The target was a (2Fe-2S) ferredoxin domain-containing protein from the Terrabacteria group: MKSLAELKKIREEAANKINLRTAKDGYRVVVGMATCGITAGARPVLAAFVDQVAAKHLDNVTVTQVGCLGECALEPVVEVFDANGNRTTYAEVHVEDVEHIIEQHIIGGKVITEKTLEAIKAAK

The starting binder was a nanobody (VHH): DVQLQESGGGLVQAGGSLRLSCAASGSVLSKGSAGWWRQAPGKEREFVARITKGGTIYLADSVKGRFTISIDSAENTLALQMNRLKPEDTAVYYCFANYRGEYWGQGTQVTVSS

This is the structural model for those sequences.
Amino acid sequence: MKSLAELKKIREEAANKINLRTAKDGYRVVVGMATCGITAGARPVLAAFVDQVAAKHLDNVTVTQVGCLGECALEPVVEVFDANGNRTTYAEVHVEDVEHIIEQHIIGGKVITEKTLEAIKAAK
Amino acid sequence: DVQLQESGGGLVQAGGSLRLSCAASGSVLSKGSAGWWRQAPGKEREFVARITKGGTIYLADSVKGRFTISIDSAENTLALQMNRLKPEDTAVYYCFANYRGEYWGQGTQVTVSS
Repeated sequence: MKSLAELKKIREEAANKINLRTAKDGYRVVVGMATCGITAGARPVLAAFVDQVAAKHLDNVTVTQVGCLGECALEPVVEVFDANGNRTTYAEVHVEDVEHIIEQHIIGGKVITEKTLEAIKAAK
Repeated sequence: DVQLQESGGGLVQAGGSLRLSCAASGSVLSKGSAGWWRQAPGKEREFVARITKGGTIYLADSVKGRFTISIDSAENTLALQMNRLKPEDTAVYYCFANYRGEYWGQGTQVTVSS
């Protein structure tokens, strides 16, 4: 079983390769699918990202999925990697949040701080 | 401390033009992305325009074809050329930069009279 640190390193290495292959301004959106097979919300969130990225013609944005991101209690979890290699982790992401993340963070460059994993954990 | 200072705001008649400038301390404009947001009274701050480190330009749909964003790395300034201004463009305009943090200017008032 790979540790969280090993999985994190693998994701960082893959993100670096993607950044080198895409434009300097490339974004990568990673949607965590539930590990327990119980969470129904991640599939609509993934679909919304794919559909809206395509609809807005955001050719520099890649949407992918992975298994568990280690925060099953706070699913759906979405990671956004920017062109500088910065990672933002969103938690409790719903379909209605997807447009907000795309418009504000990916297009506008402003993190939605109140939806970050850190902020949600601090509020609980 | 990174500081962003807007200038160029003011009162203009509908159909007119204004050029906003944002001067930055340090290298935040050259190493990150920079843009403009605006806030009308009683409304949430909304995105206007952004230019990324790689030169990709984003514009809000409401300003496409009317506003142009540019950056002068040598002068460390960000500019917003606003043409064919409408009363709906009335707002406080904030310079915004993102490089190892999010930085905001204090805002400059733009008022478009009918």

The site centered on target residues Gln104 to Val111, where a helix ended at Gly108 and ran into a loop. Around it lay Asp25, Tyr27, Leu58, Asn60 and the stretch from Asp82 to Asn86. The nanobody's framework residues Trp37, Phe47 and Trp104 rested against the central segment, with CDR2 reaching toward target Asp25 and CDR3 following the Gly109 to Val111 loop.

Numbering is sequential along each chain, with no antibody scheme applied. All structures and binding effects here are a prediction model's estimates, not measurements.

## Design 1: G54R

With G54R, predicted affinity was lower than for the starting design. Gly54 in CDR2 had hydrogen-bonded through its backbone to target Asp25. The arginine lay against Lys24 and Asp25, but that bond was gone. An arginine near an aspartate looks attractive on paper, yet no salt bridge appeared, and the positive charge of neighboring Lys24 may have made it less welcome.

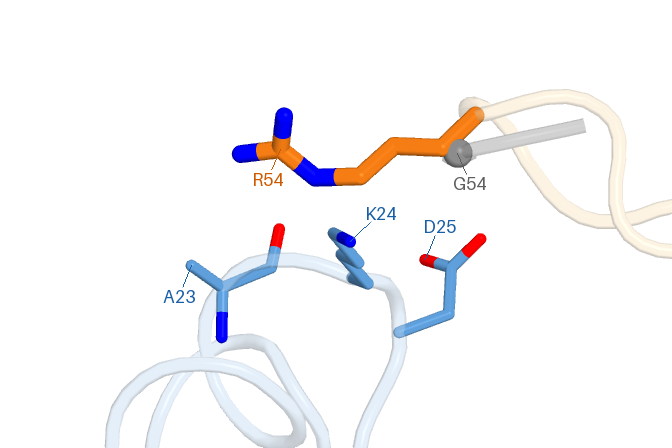
G54R beside target Ala23, Lys24 and Asp25, with the old side chain in gray, the new one in orange and target residues in blue. Only one of the repeated predictions is pictured each time, with dashes for its possible hydrogen bonds; the text follows the consensus of the predictions, so the two can differ.

## Design 2: E102D

E102D gave a far lower predicted affinity. Glu102 in CDR3 had leaned on target Lys110 and hydrogen-bonded to the backbone of Val111, whereas the variant could not be placed on the target with confidence. Aspartate keeps the charge but is one methylene shorter, so reach probably mattered here.

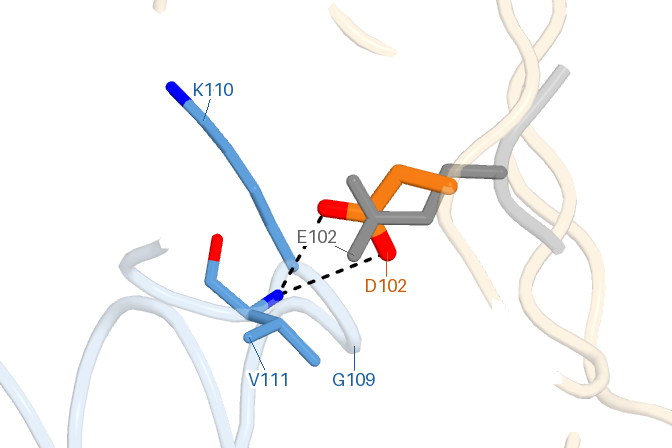
E102D with target Gly109, Lys110 and Val111.

## Design 3: T52S+G54M+T56P+Y58H

Predicted affinity fell sharply with T52S+G54M+T56P+Y58H. In CDR2, Thr52, Gly54 and Thr56 had all hydrogen-bonded to target Asp25, while Tyr58 had bonded to Asn60 and rested against Ile107. No reliable binding geometry emerged for the variant. Disturbing so much of the loop at once may have been the problem, but no single replacement could be blamed.

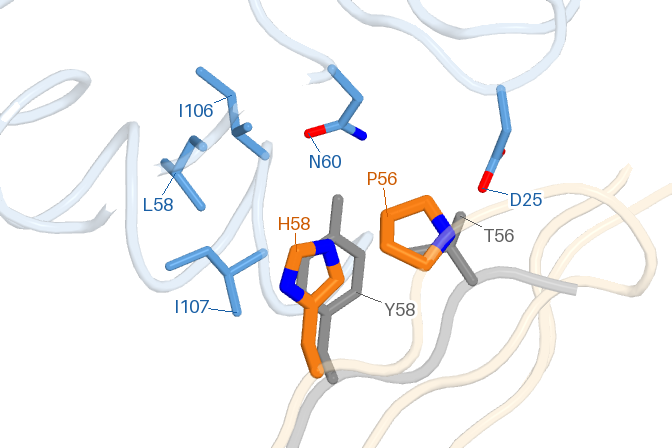
Y58H and T56P among target Asp25, Leu58, Asn60, Ile106 and Ile107.

## Design 4: L29F

L29F left predicted affinity essentially unchanged. Neither leucine nor phenylalanine at this CDR1 position made lasting contact with the target, so the aromatic ring apparently had nothing to add. The starting design remained the best design so far.

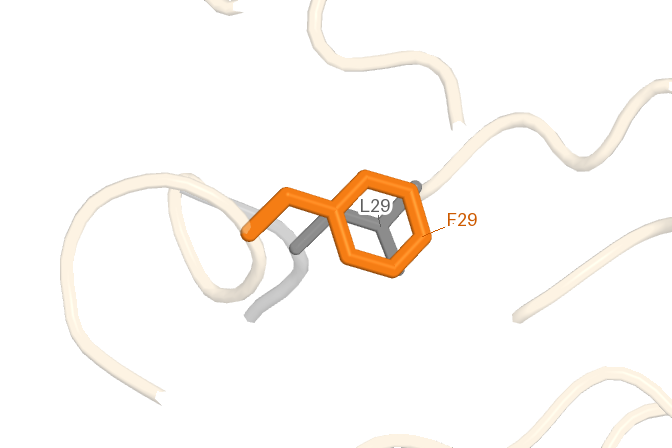
L29F, with no target residue close enough to be drawn.

## Design 5: R50T+T52D+T56P+N98D

For R50T+T52D+T56P+N98D, predicted affinity was much lower, and the model found no convincing complex. Arg50 in CDR2 had hydrogen-bonded to target Tyr27 and to the backbone of Ile106 and Ile107, which threonine would be too short to do. Asn98 in CDR3 had bonded to the backbone of Gly109. The variant also swapped the threonines that had bonded to target Asp25 for a proline and a potentially repulsive aspartate. Any of these could have contributed.

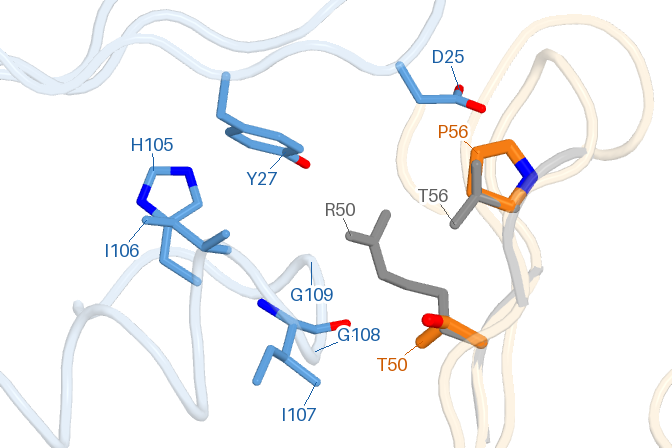
R50T and T56P, laid onto the earlier design's pose, near target Asp25, Tyr27 and His105 to Gly109.

## Design 6: R50G

R50G alone lowered predicted affinity drastically, leaving the binder's position uncertain. Glycine removed the side chain that had bonded to target Tyr27, Ile106 and Ile107 and lain across Gly108 and Gly109. The C-terminal end of a helix exposes backbone carbonyls and carries a partial negative charge, so arginine's positive, hydrogen-donating tip was probably an especially good match.

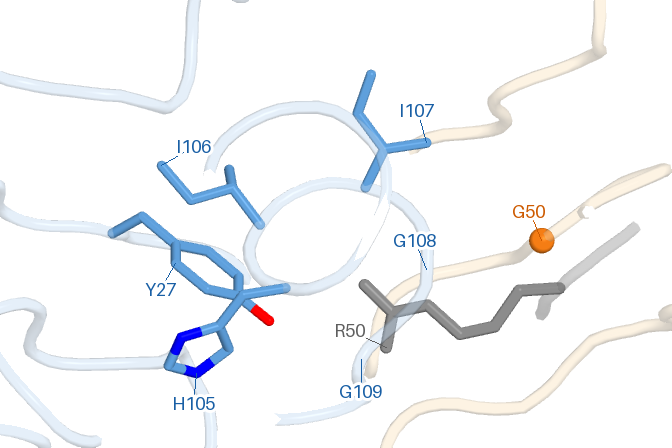
R50G with target Tyr27 and His105 to Gly109.

## Design 7: F96L

F96L raised predicted affinity and became the best design so far. Phe96 in CDR3 had touched target Gly109 and Lys110, while leucine touched only Gly109. The gains came elsewhere: binder Trp37 formed a hydrogen bond to the backbone of Gly108, Asn98 settled against Gly109, and the backbone of Tyr99 bonded to Asn86. The smaller hydrophobic side chain probably let its neighbors sit more snugly against the target's glycines. Leu96 was carried forward.

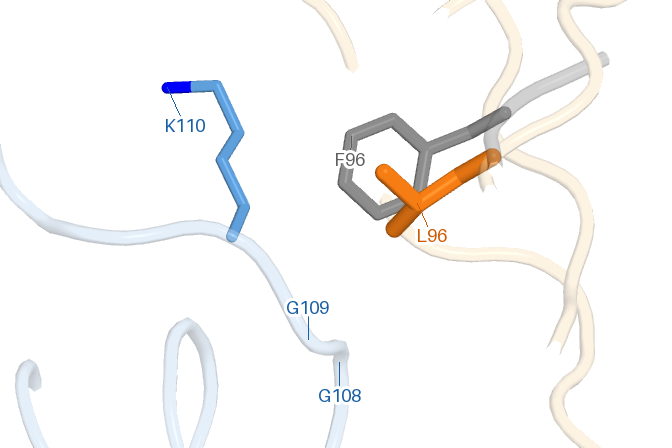
F96L against target Gly108, Gly109 and Lys110.

## Design 8: R50S+K53Y+G54Y+T56Y

R50S+K53Y+G54Y+T56Y came out far lower in predicted affinity than the F96L design, with no dependable placement. Serine could hardly reproduce Arg50's bonds at the target's helix end. Tyrosines replaced Lys53, which had only grazed the target, and Gly54 and Thr56, which had bonded to Asp25. Losing the arginine might have been enough, judging by R50G, so the tyrosines could not be assessed separately.

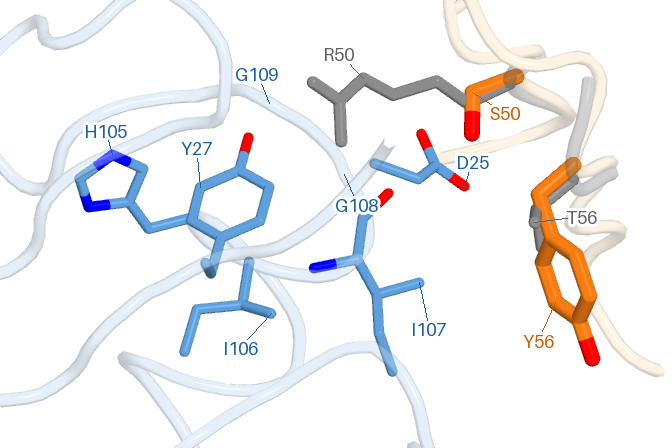
R50S and T56Y, laid onto the earlier design's pose, near target Asp25, Tyr27 and His105 to Gly109.

## Design 9: K53R+G54N+L96F+E102S

A large drop in predicted affinity followed K53R+G54N+L96F+E102S. Besides altering CDR2 beside target Asp25, this design restored the bulkier Phe96 and shortened the side chain that had reached the backbone of Val111. The model could not settle on a complex. Both CDR3 replacements were plausible causes given the earlier single changes, though neither was isolated here.

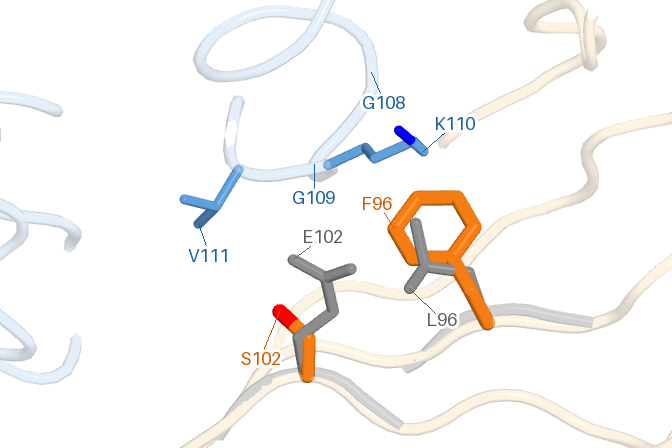
E102S and L96F, laid onto the earlier design's pose, beside target Gly108 to Val111.

## Design 10: Y58W+L96P+N98S+E102I

Y58W+L96P+N98S+E102I also had much lower predicted affinity and no trustworthy binding geometry. Tryptophan lacks the hydroxyl with which Tyr58, lying against target Leu58 and Ile107, could bond to Asn60. In CDR3, proline may have distorted the backbone, serine shortened the side chain facing Gly109, and isoleucine offered no polar group to Val111. Their individual costs remained unknown.

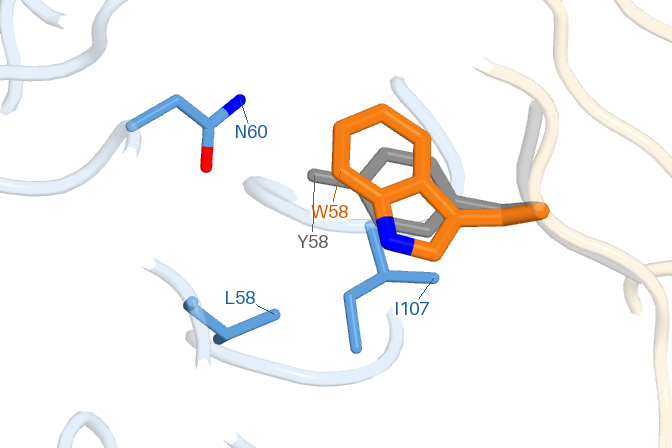
Y58W, laid onto the earlier design's pose, with target Leu58, Asn60 and Ile107.

## Design 11: E102D

On the Leu96 background, E102D again left predicted affinity far lower. This time the contacts could be inspected. Asp102 merely brushed target Gly109, Lys110 and Val111, without glutamate's hydrogen bond to the Val111 backbone. Binder Tyr99 also lost its contact with Asn84 and its bond to Asn86. That supported the idea that glutamate's length helped hold CDR3 in place.

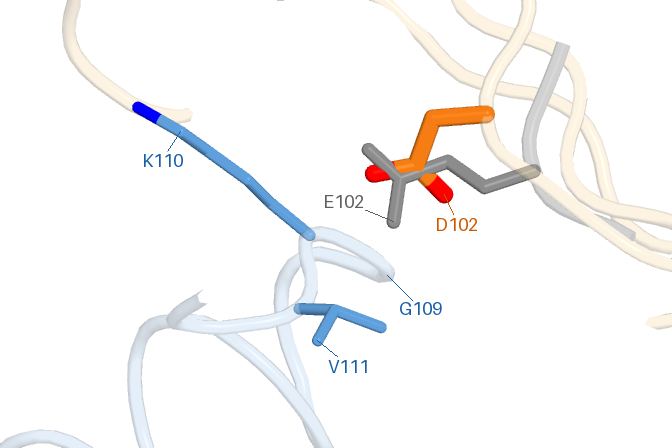
E102D near target Gly109, Lys110 and Val111.

## Design 12: G54N+N98I+Y99W+R100K

Predicted affinity was much lower with G54N+N98I+Y99W+R100K. Ile98 still touched target Gly109 but lacked asparagine's hydrogen bond, and binder Leu96 lost contact with that glycine. Asn54 only skimmed Ala23 and Asp25, giving up Gly54's bond. Trp99 made backbone hydrogen bonds to Asn84 and Asn86, while Lys100, like the arginine before it, hardly reached Asn86. The weakened hold on Gly109 was a reasonable suspect, though unproven.

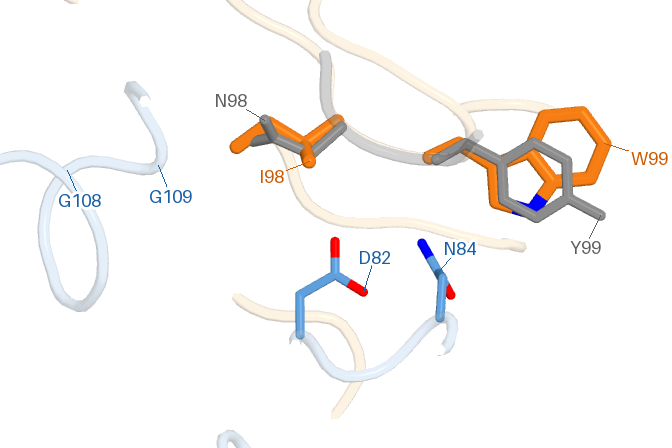
Y99W and N98I with target Asp82, Asn84, Gly108 and Gly109.

## Design 13: K53R+L96F+N98I+R100K

K53R+L96F+N98I+R100K brought a steep decline in predicted affinity. Arg53 gained a hydrogen bond to the backbone of target Ala83, Phe96 touched both Gly108 and Gly109, and Lys100 stayed peripheral. However, Ile98 again lacked the bond to Gly109, and binder Tyr99 came away from Asn84. The added contacts apparently could not make up for a poorer CDR3 fit, to which both Phe96 and Ile98 may have contributed.

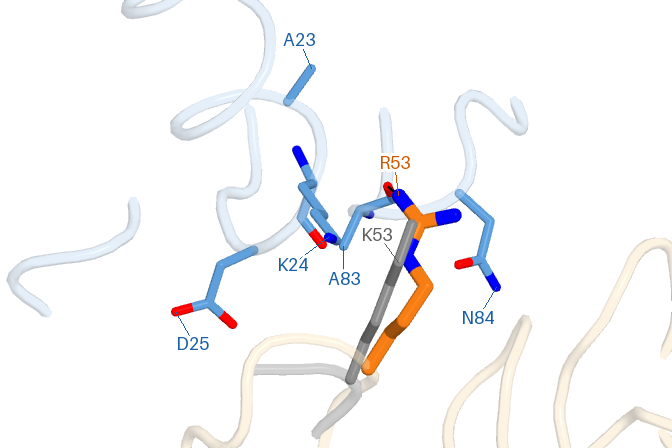
K53R among target Ala23, Lys24, Asp25, Ala83 and Asn84.

## Design 14: R50W

With R50W, predicted affinity was far lower and the docking was unreliable. Tryptophan is large, but it is neutral and rigid, and is poorly equipped to repeat arginine's bonds to target Tyr27, Ile106 and Ile107. Taken with R50G, this suggested that the helix end needed arginine's polar chemistry and that filling the space was not enough.

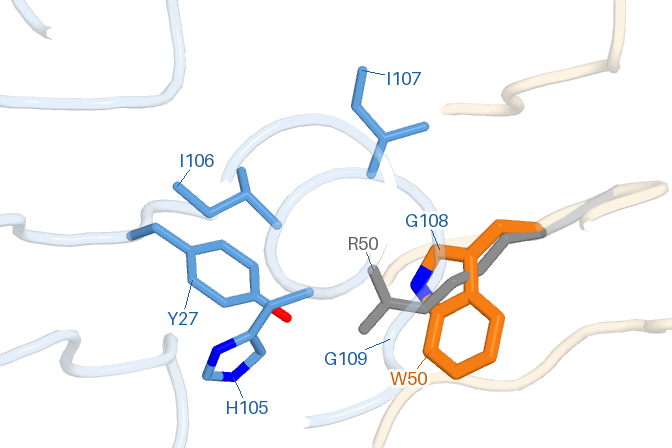
R50W, laid onto the earlier design's pose, beside target Tyr27 and His105 to Gly109.

## Design 15: V28I

V28I made no appreciable difference to predicted affinity. This CDR1 position had no persistent target contact with either side chain, so an extra methylene presumably mattered little. F96L remained the best design so far.

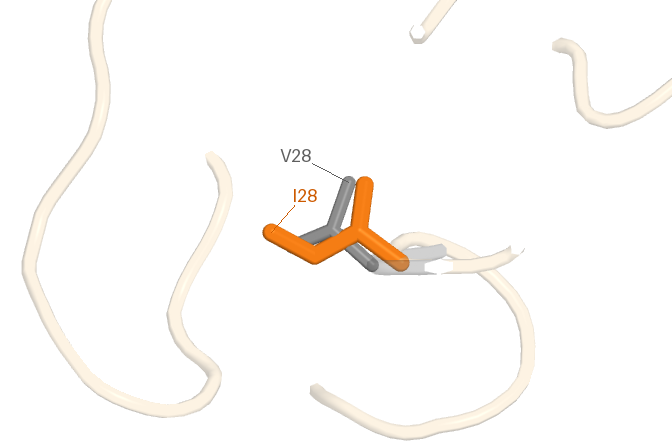
V28I, with no target residue near enough to be shown.

## Design 16: G54W

G54W sent predicted affinity far lower, and no well-defined complex was obtained. The backbone of Gly54 had bonded to target Asp25, and a bulky indole may have crowded that loop or bent CDR2 away from it. Together with G54R, this pointed to limited room for large side chains.

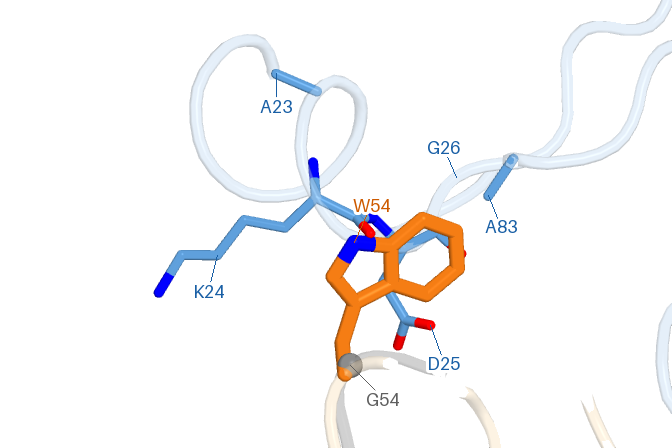
G54W, laid onto the earlier design's pose, with target Ala23 to Gly26 and Ala83.

## Design 17: L29F+G54N+T56P+R100Q

Predicted affinity was higher with L29F+G54N+T56P+R100Q, and all these replacements were kept. Pro56 gave up threonine's hydrogen bond to target Asp25 and rested against Asn60 instead, while binder Lys53 gained a firmer contact with Ala83. Asn54 only grazed Asp25, and binder Thr52 lost its bond to it too. Phe29 stayed clear of the target, and Gln100 made just the same faint contact with Asn86 as arginine had.

CDR2 thus traded its bonds to Asp25 for contacts on either side. Proline may have stiffened the loop usefully, but the contacts did not clearly explain the gain, and no replacement could be credited alone. G54N and T56P had both appeared in designs with far lower predicted affinity, which showed how little a combination reveals about its members.

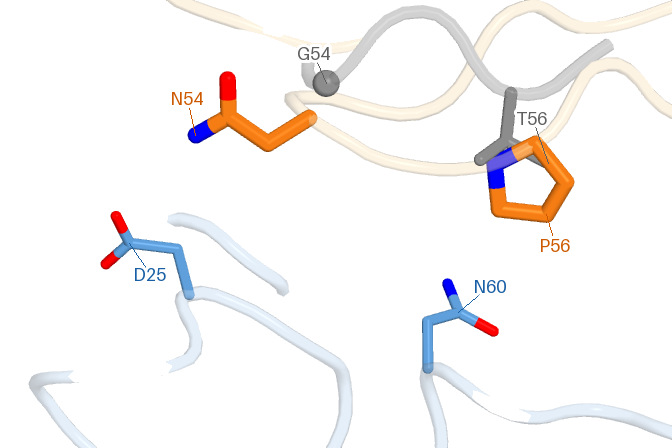
G54N and T56P near target Asp25 and Asn60.

## The final design

Design 17 was the best overall, carrying L29F+G54N+T56P+F96L+R100Q relative to the start. Its predicted affinity was far higher than the starting nanobody's, although the modelled interface was only moderately confident.

Its sequence was: DVQLQESGGGLVQAGGSLRLSCAASGSVFSKGSAGWWRQAPGKEREFVARITKNGPIYLADSVKGRFTISIDSAENTLALQMNRLKPEDTAVYYCLANYQGEYWGQGTQVTVSS

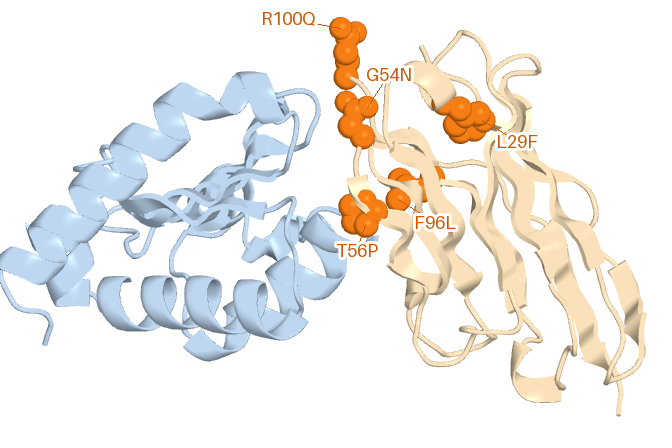
The whole final complex, with the target in pale blue, the binder in pale orange and side chains that differ from the start as orange spheres.

## What this target wants from a binder

The predictions favored a binder that gripped the exposed backbone from target Ile106 to Val111. The clearest preferences were arginine at binder position 50, capping the helix end and bonding to Tyr27, and glutamate at 102, long enough to reach Val111. At 96, leucine was preferred to phenylalanine against Gly109. Asn98 supplied a hydrogen bond to that glycine and Tyr58 one to Asn60, though both were only ever changed in combinations.

Framework Trp37, Phe47 and Trp104 provided aromatic cover around target Ile107, Gly108 and Lys110, but were never varied. At the edge, the backbones of binder Lys31 and Tyr99 bonded to Asn84 and Asn86. CDR2 could give up its bonds to Asp25, at least with Asn54 and Pro56 in the final combination, and positions 28 and 29 were indifferent to the hydrophobic replacements tried.

The predictions argued against replacing Arg50, shortening Glu102, restoring the ring at 96 or putting a large side chain at 54, and more tentatively against removing the polar group at 98.